# Mutating an antibody Fv against limonene-1,2-epoxide hydrolase

The target is limonene-1,2-epoxide hydrolase from Mycolicibacterium vulneris.

Target sequence: MSVEQTVLAMWKAVSERDWDTAHTFYAEDCVFIDVPVGSANAARGPDDIVRKLRISLDPLAAYVNHPGLILTNGSVAIFEHSETWTWLPGQSTVMHFVSVHKVLDGKITFWKDYWDMGG

Starting Fv, with heavy (HC) and light (LC) chains each numbered sequentially: VH: EVKLQQSGAELARPGTSVKLSCKASGYTFTVLPMQWIKQRPGQGLEWIGAVNPKNGETRFSQKFKGKATLTADKSSSTAYMQLSSLSSEDSAVYFCARGEYQKFMFFIGPMDYWGQGTSVTVSA VL: DIVMTQSQKFMSTSIGDRVSITCKASQNVGKYLAWYQQKPGQSPKLLIYSASVRETGVPDRFIGSESGTDFTLTISNMQSEDLADYFCQQYIQLPLAFGAGTKLELK

Here is the predicted structure of the unmutated complex.
């Protein structure tokens, strides 16, 4: 599976909130960093990453990922996308971000999100 | 392992103040909110407020504005709550708890680790 | 402010029973609901977040569910170590709010 195919498949699982499938994509030493908080609150490994995702995403009434540009070079992917988060019926927020991933042997080993926090 | 170690029991006179501490270890203190909760004997849990340890920003339940002051010392990884103008209604166990992070909603989330609680008794 | 109501302060149960503890929100909180367990002399322990997702290390006999503003914590096959106070907590908005608690006791 290519680097692009791996990243897109992982994001499909996350978009569907299919945590069992999403869990399979993360290497045991995978690091997930959310830029506004930085590396100090990094999640490490599949269990920790899935828990962090579930805390934010599971309670949403609706969650839609809007894929944009994806570029790959070697083991690295840069993926521009947005998400529509529906907190309660009629209450939605659209968030734009870029994800940087590294992929080795069909597993994601690095994940860093750069969010547009607006102003 | 995440641990929140709270200061010891307080016996105080009415009209005075007490300052409670909560020392965090096992995670980076500045990246998650510290929540404070009151529990009177035989009663439920009451949210007091929270502090952002990185920048000192706070949020309070309206009932506790003017009663509680929340601060954090990054260098010691310790959060503090000062209770002022103590009365018998302030006699309770007070917990600190680590909040989980929600994007755009730093102070809102479940509380995954709790301190052991500090008993405050206000004598008549 | 959102009020969380646990109408039963006490519930009598037996080892092996299925028990359901209820919690009602005064307005829509979505799935932004947590359940906590507190044993005598101890601090609360997070059991359930997002209405139905078990925290790490929580036995699968603890089941969170929701219908509208009604939330239920079900314990299937009740064990002696499950005798405790149980609190719900909304986290859709500030101020955060807890229910008054439900204490499980043996018959």
């Amino acid at each position: 599976m290519s680097v692009e195919q791996t990243v897109l498949a992982m994001w499909k699982a996350v978009s569907e909130r299919d945590w069992d499938t999403a869990h399979t994509f993360y290497a045991e030493d995978c690091v997930f960093i959310d830029v506004p908080v930085g590396s100090a609150n990094a999640a490490r490994g599949p269990d920790d990453i899935v828990r962090k995702l579930r805390i934010s995403l599971d309670p949403l009434a609706a969650y839609v990922n809007h894929p944009g540009l994806i570029l790959t070079n070697g083991s690295v992917a840069i993926f521009e996308h947005s998400e529509t988060w529906t907190w309660l019926p009629g209450q939605s927020t659209v968030m734009h971000f870029v994800s940087v991933h590294k992929v080795l042997d069909g597993k994601i080993t690095f994940w860093k999100d750069y969010w547009d926090m607006g102003g | 392992e995440v641990k929140l170690q709270q200061s010891g029991a307080e016996l105080a006179r009415p009209g005075t103040s007490v300052k409670l501490s909560c020392k965090a270890s096992g995670y980076t203190f500045t990246v998650l909110p510290m929540q404070w909760i009151k529990q009177r004997p035989g009663q439920g849990l009451e949210w007091i407020g929270a502090v952002n340890p990185k920048n000192g920003e706070t949020r309070f339940s309206q009932k506790f504005k003017g009663k509680a002051t929340l601060t954090a010392d990054k260098s010691s990884s310790t959060a503090y709550m000062q209770l002022s103008s103590l009365s018998s209604e302030d006699s309770a166990v007070y917990f600190c708890a680590r909040g989980e992070y929600q994007k755009f909603m730093f102070f809102i989330g479940p509380m995954d680790y709790w301190g052991q609680g500090t008993s405050v008794t206000v004598s008549a | 402010d959102i009020v969380m109501t646990q109408s039963q302060k006490f519930m009598s149960t037996s080892i092996g029973d299925r028990v359901s503890i209820t919690c009602k929100a005064s307005q829509n909180v979505g799935k932004y609901l947590a359940w906590y367990q507190q044993k005598p002399g101890q601090s609360p322990k997070l059991l359930i977040y997002s209405a139905s997702v078990r925290e790490t290390g929580v036995p699968d006999r603890f089941i969170g569910s929701e219908s509208g503003t009604d939330f239920t914590l079900t314990i299937s096959n009740m064990q002696s170590e499950d005798l405790a106070d149980y609190f719900c907590q909304q986290y859709i908005q500030l101020p955060l709010a807890f229910g008054a608690g439900t204490k499980l006791e043996l018959k």

All structures and changes in binding described here come from computation, and none has been checked by experiment.

## LC G30H and K31Y

What happens when CDR-L1 takes on two aromatic side chains through LC G30H and K31Y?

Binding is predicted to weaken sharply, and the starting Fv remains the working design. In it, LC Gly30 grazes the target's Leu88 and LC Lys31 rests against its Pro59. The variant has no reliable docked position, so its contacts cannot be read. The rings may be too bulky here, or the loop may need glycine's flexibility.

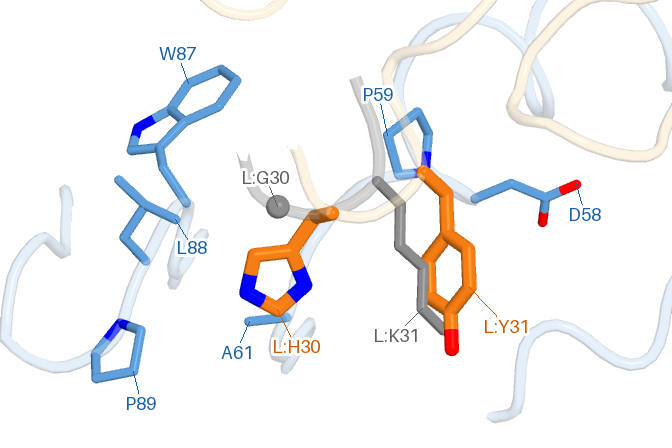
LC K31Y and G30H near target Asp58, Pro59, Trp87 and Leu88, with old side chains in gray, new ones in orange and target residues in blue. In every panel, a dashed line is a polar contact in that particular model; the text counts only contacts that most of the models share.

## HC K103L and LC Y32R

How does the Fv fare with HC K103L in CDR-H3 and LC Y32R in CDR-L1?

This variant comes out far behind in the prediction and is dropped. HC Lys103 forms a salt bridge with the target's Asp34 and lies against Trp85 and Trp115, while LC Tyr32 covers target Pro59 and Trp87. Leucine cannot pair with an acid, and arginine brings charge to a nonpolar patch. Either could be why the model finds no convincing complex.

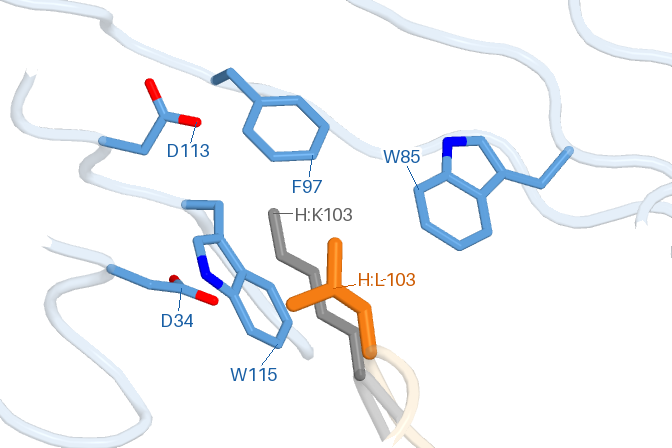
HC K103L among target Asp34, Trp85, Phe97, Asp113 and Trp115.

## HC F104Y and LC S50E

What follows from combining HC F104Y in CDR-H3 with LC S50E in CDR-L2?

The pair is predicted to impair binding severely and is not kept. HC Phe104 sits against the target's Met95 and Met117, and LC Ser50 against its Asp58 and Pro59. With no trustworthy pose for the variant, the cause is an inference: tyrosine could bury a hydroxyl among methionines, and glutamate could crowd or repel Asp58.

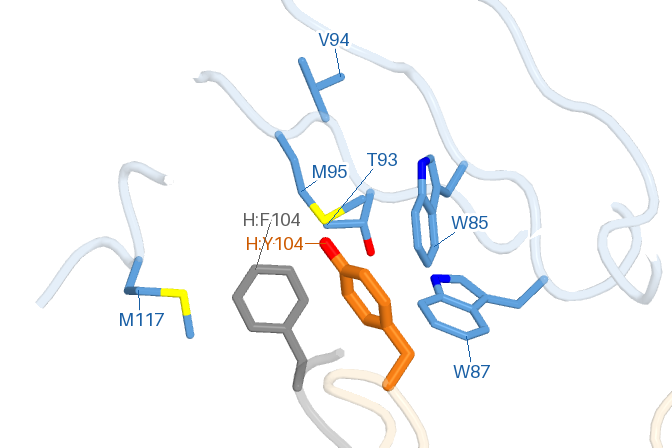
HC F104Y, with the variant laid onto the earlier design's pose, near target Trp85, Trp87, Met95 and Met117.

## HC T28S and LC T56N

Do HC T28S in CDR-H1 and LC T56N in CDR-L2 shift the balance?

Predicted binding is essentially unchanged, so the working design stands. HC Ser28 settles against the target's Ala40, which threonine only brushed, and LC Asn56 stays as marginal to target Arg51 as its predecessor. LC Ile92 loses its contact with target Leu88. Exchanging small polar residues at the rim seems to matter little.

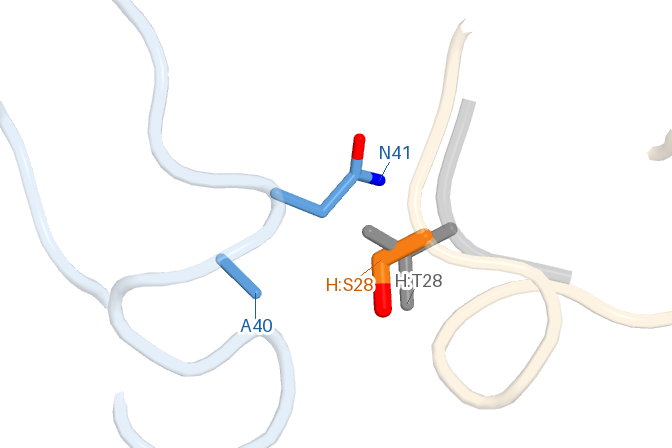
HC T28S beside target Ala40 and Asn41.

## HC D112S

What does HC D112S, at the base of CDR-H3, do?

It is predicted to improve binding, and the variant becomes the working design. HC Asp112 formed a salt bridge with the target's Arg51, whereas serine hardly reaches that residue, so the contacts alone do not explain the gain. HC Glu100 and LC Glu55 already pair with Arg51 in the starting Fv, and another acid there may cost more in lost hydration and mutual repulsion than it returns.

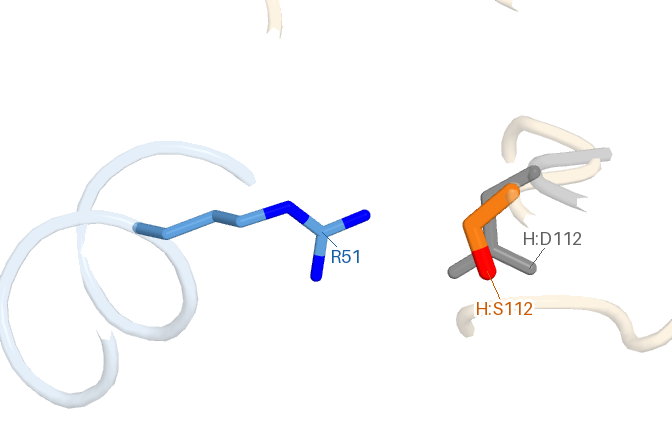
HC D112S next to target Arg51.

## HC Q102M

With Ser112 in place, what is the effect of HC Q102M in CDR-H3?

The variant comes out about level in the prediction and is not adopted. HC Gln102 hydrogen-bonds to the backbone of the target's Ile55. Methionine gives that up for glancing contacts with target Ile55, Ser56, Pro59 and Trp87. Perhaps the added nonpolar surface roughly offsets the lost bond.

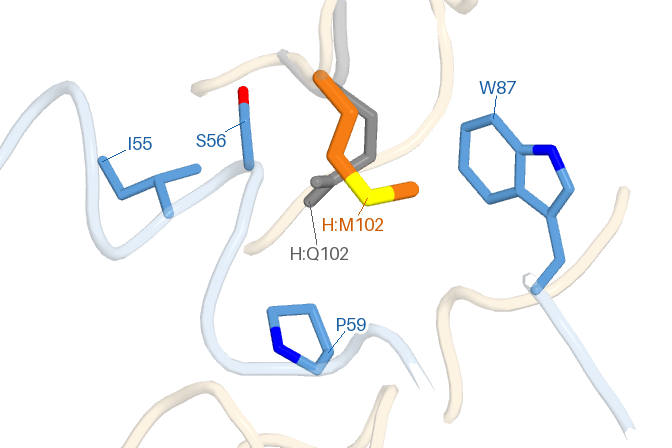
HC Q102M near target Ile55, Ser56, Pro59 and Trp87.

## LC S50I and V53A

How does CDR-L2 respond to LC S50I together with V53A?

The prediction puts this variant far behind, and both mutations are discarded. LC Ser50 lies against the target's Asp58 and Pro59, and LC Val53 against Arg54 and Asp58 of a target helix. No dependable complex emerges after the change. Branched isoleucine may not fit where serine does, and alanine may leave the helix less covered, but the two effects cannot be separated.

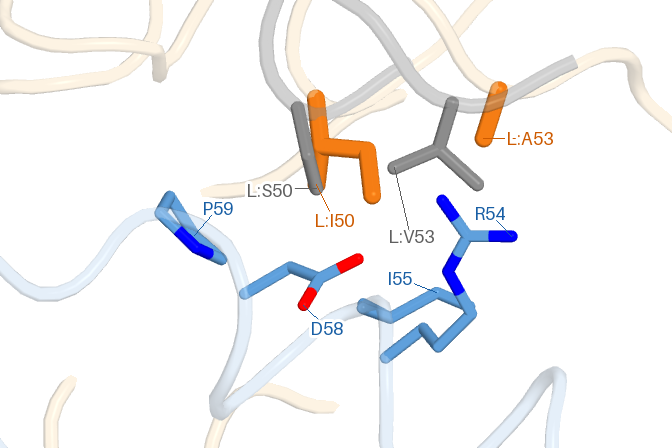
LC S50I and V53A facing target Arg54, Ile55, Asp58 and Pro59.

## LC N28S and K31A

What comes of shortening two CDR-L1 side chains with LC N28S and K31A?

These mutations are predicted to weaken binding, so the working design is retained. LC Asn28 skims the target's Leu88 and Pro89, while serine skims only Leu88. LC Ala31 still meets target Pro59, as lysine did, but farther away HC Tyr101 loses contact with target Val37. The smaller residues may let the Fv sit differently, although the local changes are too modest to establish that.

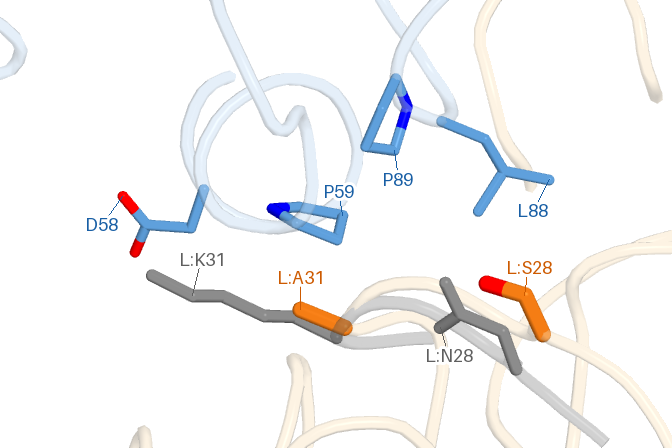
LC K31A and N28S near target Asp58, Pro59, Leu88 and Pro89.

## HC P110L

Where does HC P110L in CDR-H3 leave the design?

It is predicted to strengthen binding greatly, and this variant takes over as the working design. HC Pro110 had no stable contact with the target, and leucine only just reaches target Ile55.

More changes elsewhere. HC Gln102 trades its hydrogen bond to the target's Ile55 backbone for packing against Trp87, LC Ser50 gains a hydrogen bond to the target's Asp58 backbone, and HC Phe104 leaves target Met117. Since proline restricts the backbone, replacing it plausibly lets the loop settle into a better fit.

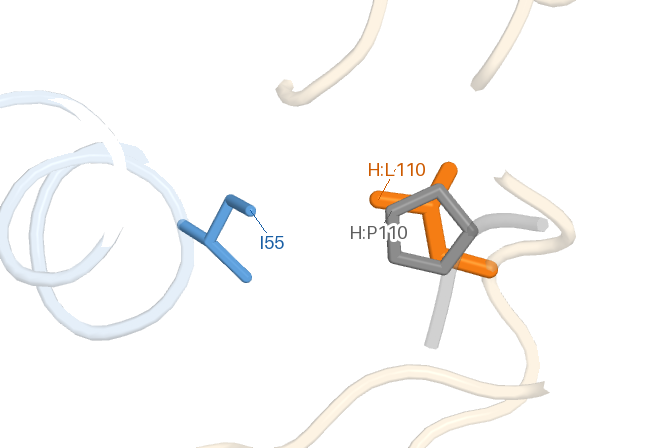
HC P110L beside target Ile55.

## HC Y101E and LC Y32I

What if two tyrosines are replaced, by HC Y101E in CDR-H3 and LC Y32I in CDR-L1?

The variant falls behind in the prediction and is set aside. HC Tyr101 hydrogen-bonds to the target's Asp34 and packs against Asp34, Val37 and Trp115. Glutamate gains a salt bridge with target Lys52, but loses the hydrogen bond and the Trp115 contact and puts negative charge beside Asp34. LC Ile32 keeps target Pro59 but not Trp87.

Elsewhere, LC Asn28 and Ile92 gain packing on target Leu88 and Trp87, respectively, while the Gln102 and Ser50 contacts that came with P110L disappear. Charge repulsion and the loss of either ring could all contribute.

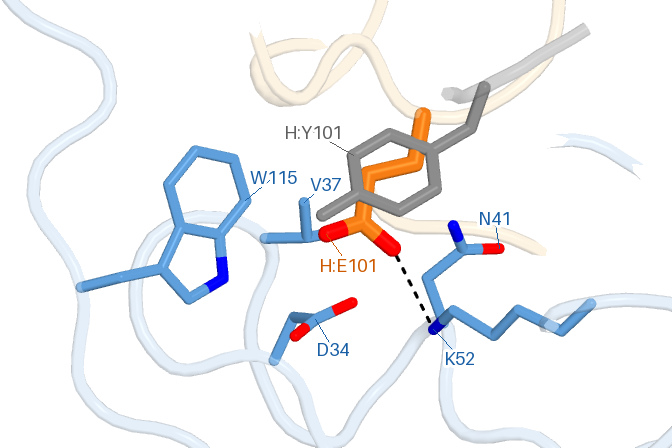
HC Y101E among target Asp34, Val37, Lys52 and Trp115.

## LC Y49F and S50M

What results from pairing the framework mutation LC Y49F with S50M in CDR-L2?

A large loss of binding is predicted, and the working design stays as it is. LC Tyr49 lies on the target's Arg54 and Ile55, and LC Ser50 now hydrogen-bonds to the backbone of target Asp58. Both hydroxyls are removed, and the variant cannot be placed with confidence. Glutamate, isoleucine and methionine at position 50 all accompany this outcome, which suggests a tight space, though each comes with a second mutation.

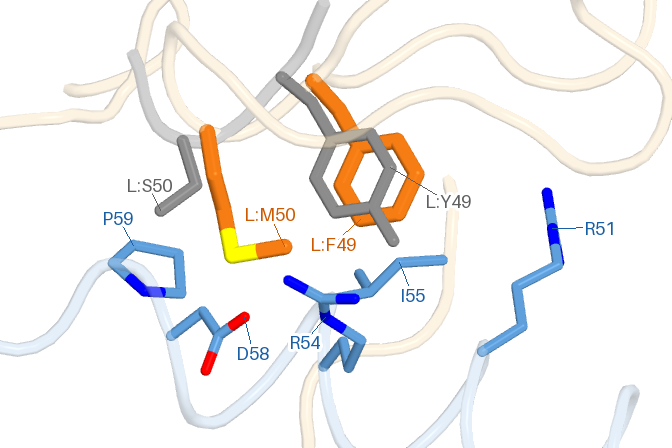
LC S50M and Y49F facing target Arg51, Arg54, Ile55, Asp58 and Pro59.

## HC T28D and N55D

How do two added acids, HC T28D in CDR-H1 and N55D in CDR-H2, affect the Fv?

Together they are predicted to improve binding, and both enter the working design. HC Thr28 had been resting on the target's Ala40, whereas Asp28 makes a backbone hydrogen bond with target Asn41. HC position 55 has no lasting target contact before or after. HC Ser112 also gains a hydrogen bond to target Arg51. The new bonds may account for the gain, but neither mutation can be credited alone.

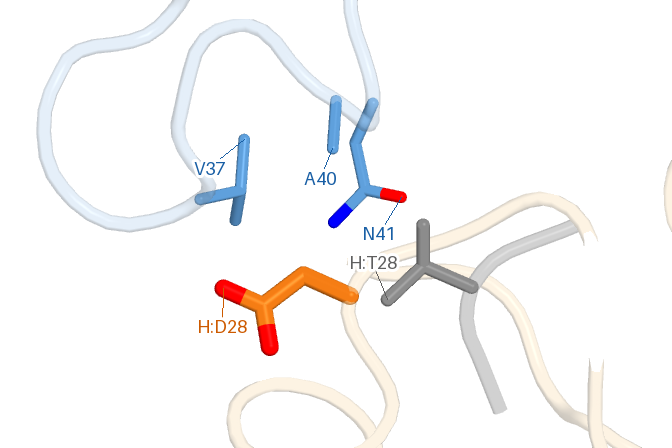
HC T28D near target Val37, Ala40 and Asn41.

## HC I108T

What difference does the smaller, more polar side chain of HC I108T make in CDR-H3?

The mutation is predicted to impair binding and is left out. HC Ile108 only grazes the target's Ile55, and threonine makes no persistent contact. Although HC Phe104 regains target Met117, hydrogen bonds vanish from HC Asp28, Tyr101 and Gln102 to target Asn41, Asp34 and the Ser56 backbone, respectively. Isoleucine may therefore help shape the loop that positions other residues.

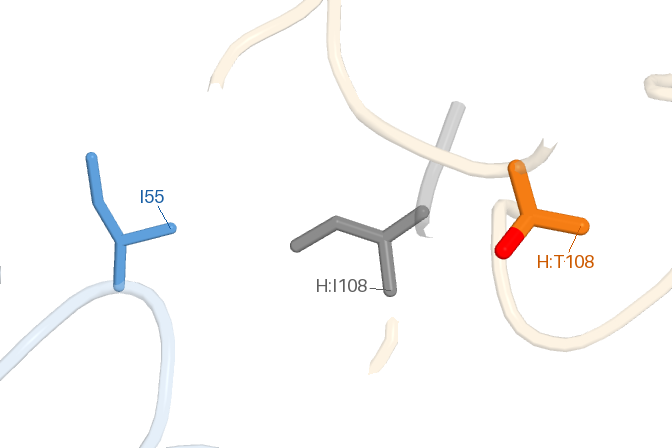
HC I108T beside target Ile55.

## HC V31W

What does a large ring in CDR-H1, from HC V31W, bring?

No clear change in binding is predicted, so valine stays. HC Val31 lightly touches the target's Pro36, Val37 and Asn41, while tryptophan packs against Pro36 and Val37. HC Met105 and Phe106 gain contacts with target Val37 and Trp85, but HC Tyr101 loses Val37. HC Lys103 moves its salt bridge from target Asp34 to Glu83 and stops packing on Asp113. The gains and losses appear to cancel.

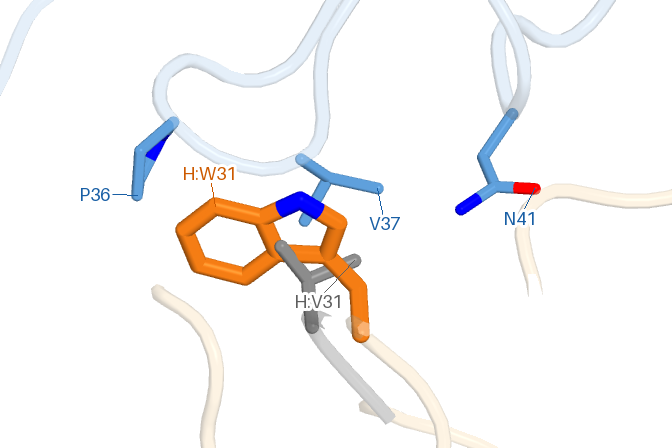
HC V31W near target Pro36, Val37 and Asn41.

## The resulting design

The best design carries HC T28D, N55D, P110L and D112S with an unchanged LC. It comes out far ahead of the starting Fv in the prediction, with a confidently modelled interface.

Final sequence: VH: EVKLQQSGAELARPGTSVKLSCKASGYDFTVLPMQWIKQRPGQGLEWIGAVNPKDGETRFSQKFKGKATLTADKSSSTAYMQLSSLSSEDSAVYFCARGEYQKFMFFIGLMSYWGQGTSVTVSA VL: DIVMTQSQKFMSTSIGDRVSITCKASQNVGKYLAWYQQKPGQSPKLLIYSASVRETGVPDRFIGSESGTDFTLTISNMQSEDLADYFCQQYIQLPLAFGAGTKLELK

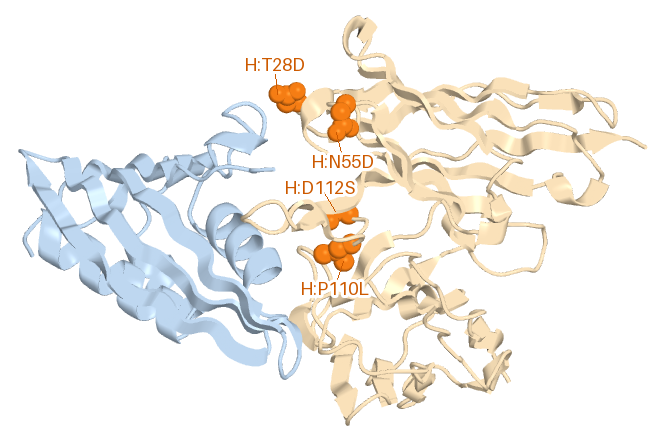
The whole final complex, with the target in pale blue, the binder in pale orange and side chains that differ from the start as orange spheres.

## What the predictions favor against this target

CDR-H3 carries much of the modelled interface. The predictions favor keeping a hydrogen-bonding aromatic at HC 101 for the target's Asp34 and Trp115, and a long positive side chain at HC 103 for its Asp34 and Asp113. HC Phe104, Met105 and Phe106 supply nonpolar cover for target Trp85, Trp87, Met95, Phe97 and Met117. Near target Ile55, leucine is preferred to proline at HC 110, and isoleucine to threonine at HC 108.

Target Arg51 is served by HC Glu100 and LC Glu55, with neutral serine favored over aspartate at HC 112. At the rim, aspartates at HC 28 and 55 are favored as a pair, while HC 31 accepts tryptophan with no predicted benefit.

On the LC, the predictions favor retaining Tyr32 over target Pro59 and Trp87, and Tyr49, a small Ser50 and Val53 along the target's Arg54 to Pro59. They argue against larger residues at LC 50, rings at LC 30 and 31, an acid facing target Asp34 and loss of the charge at HC 103, though each of these warnings rests on paired mutations.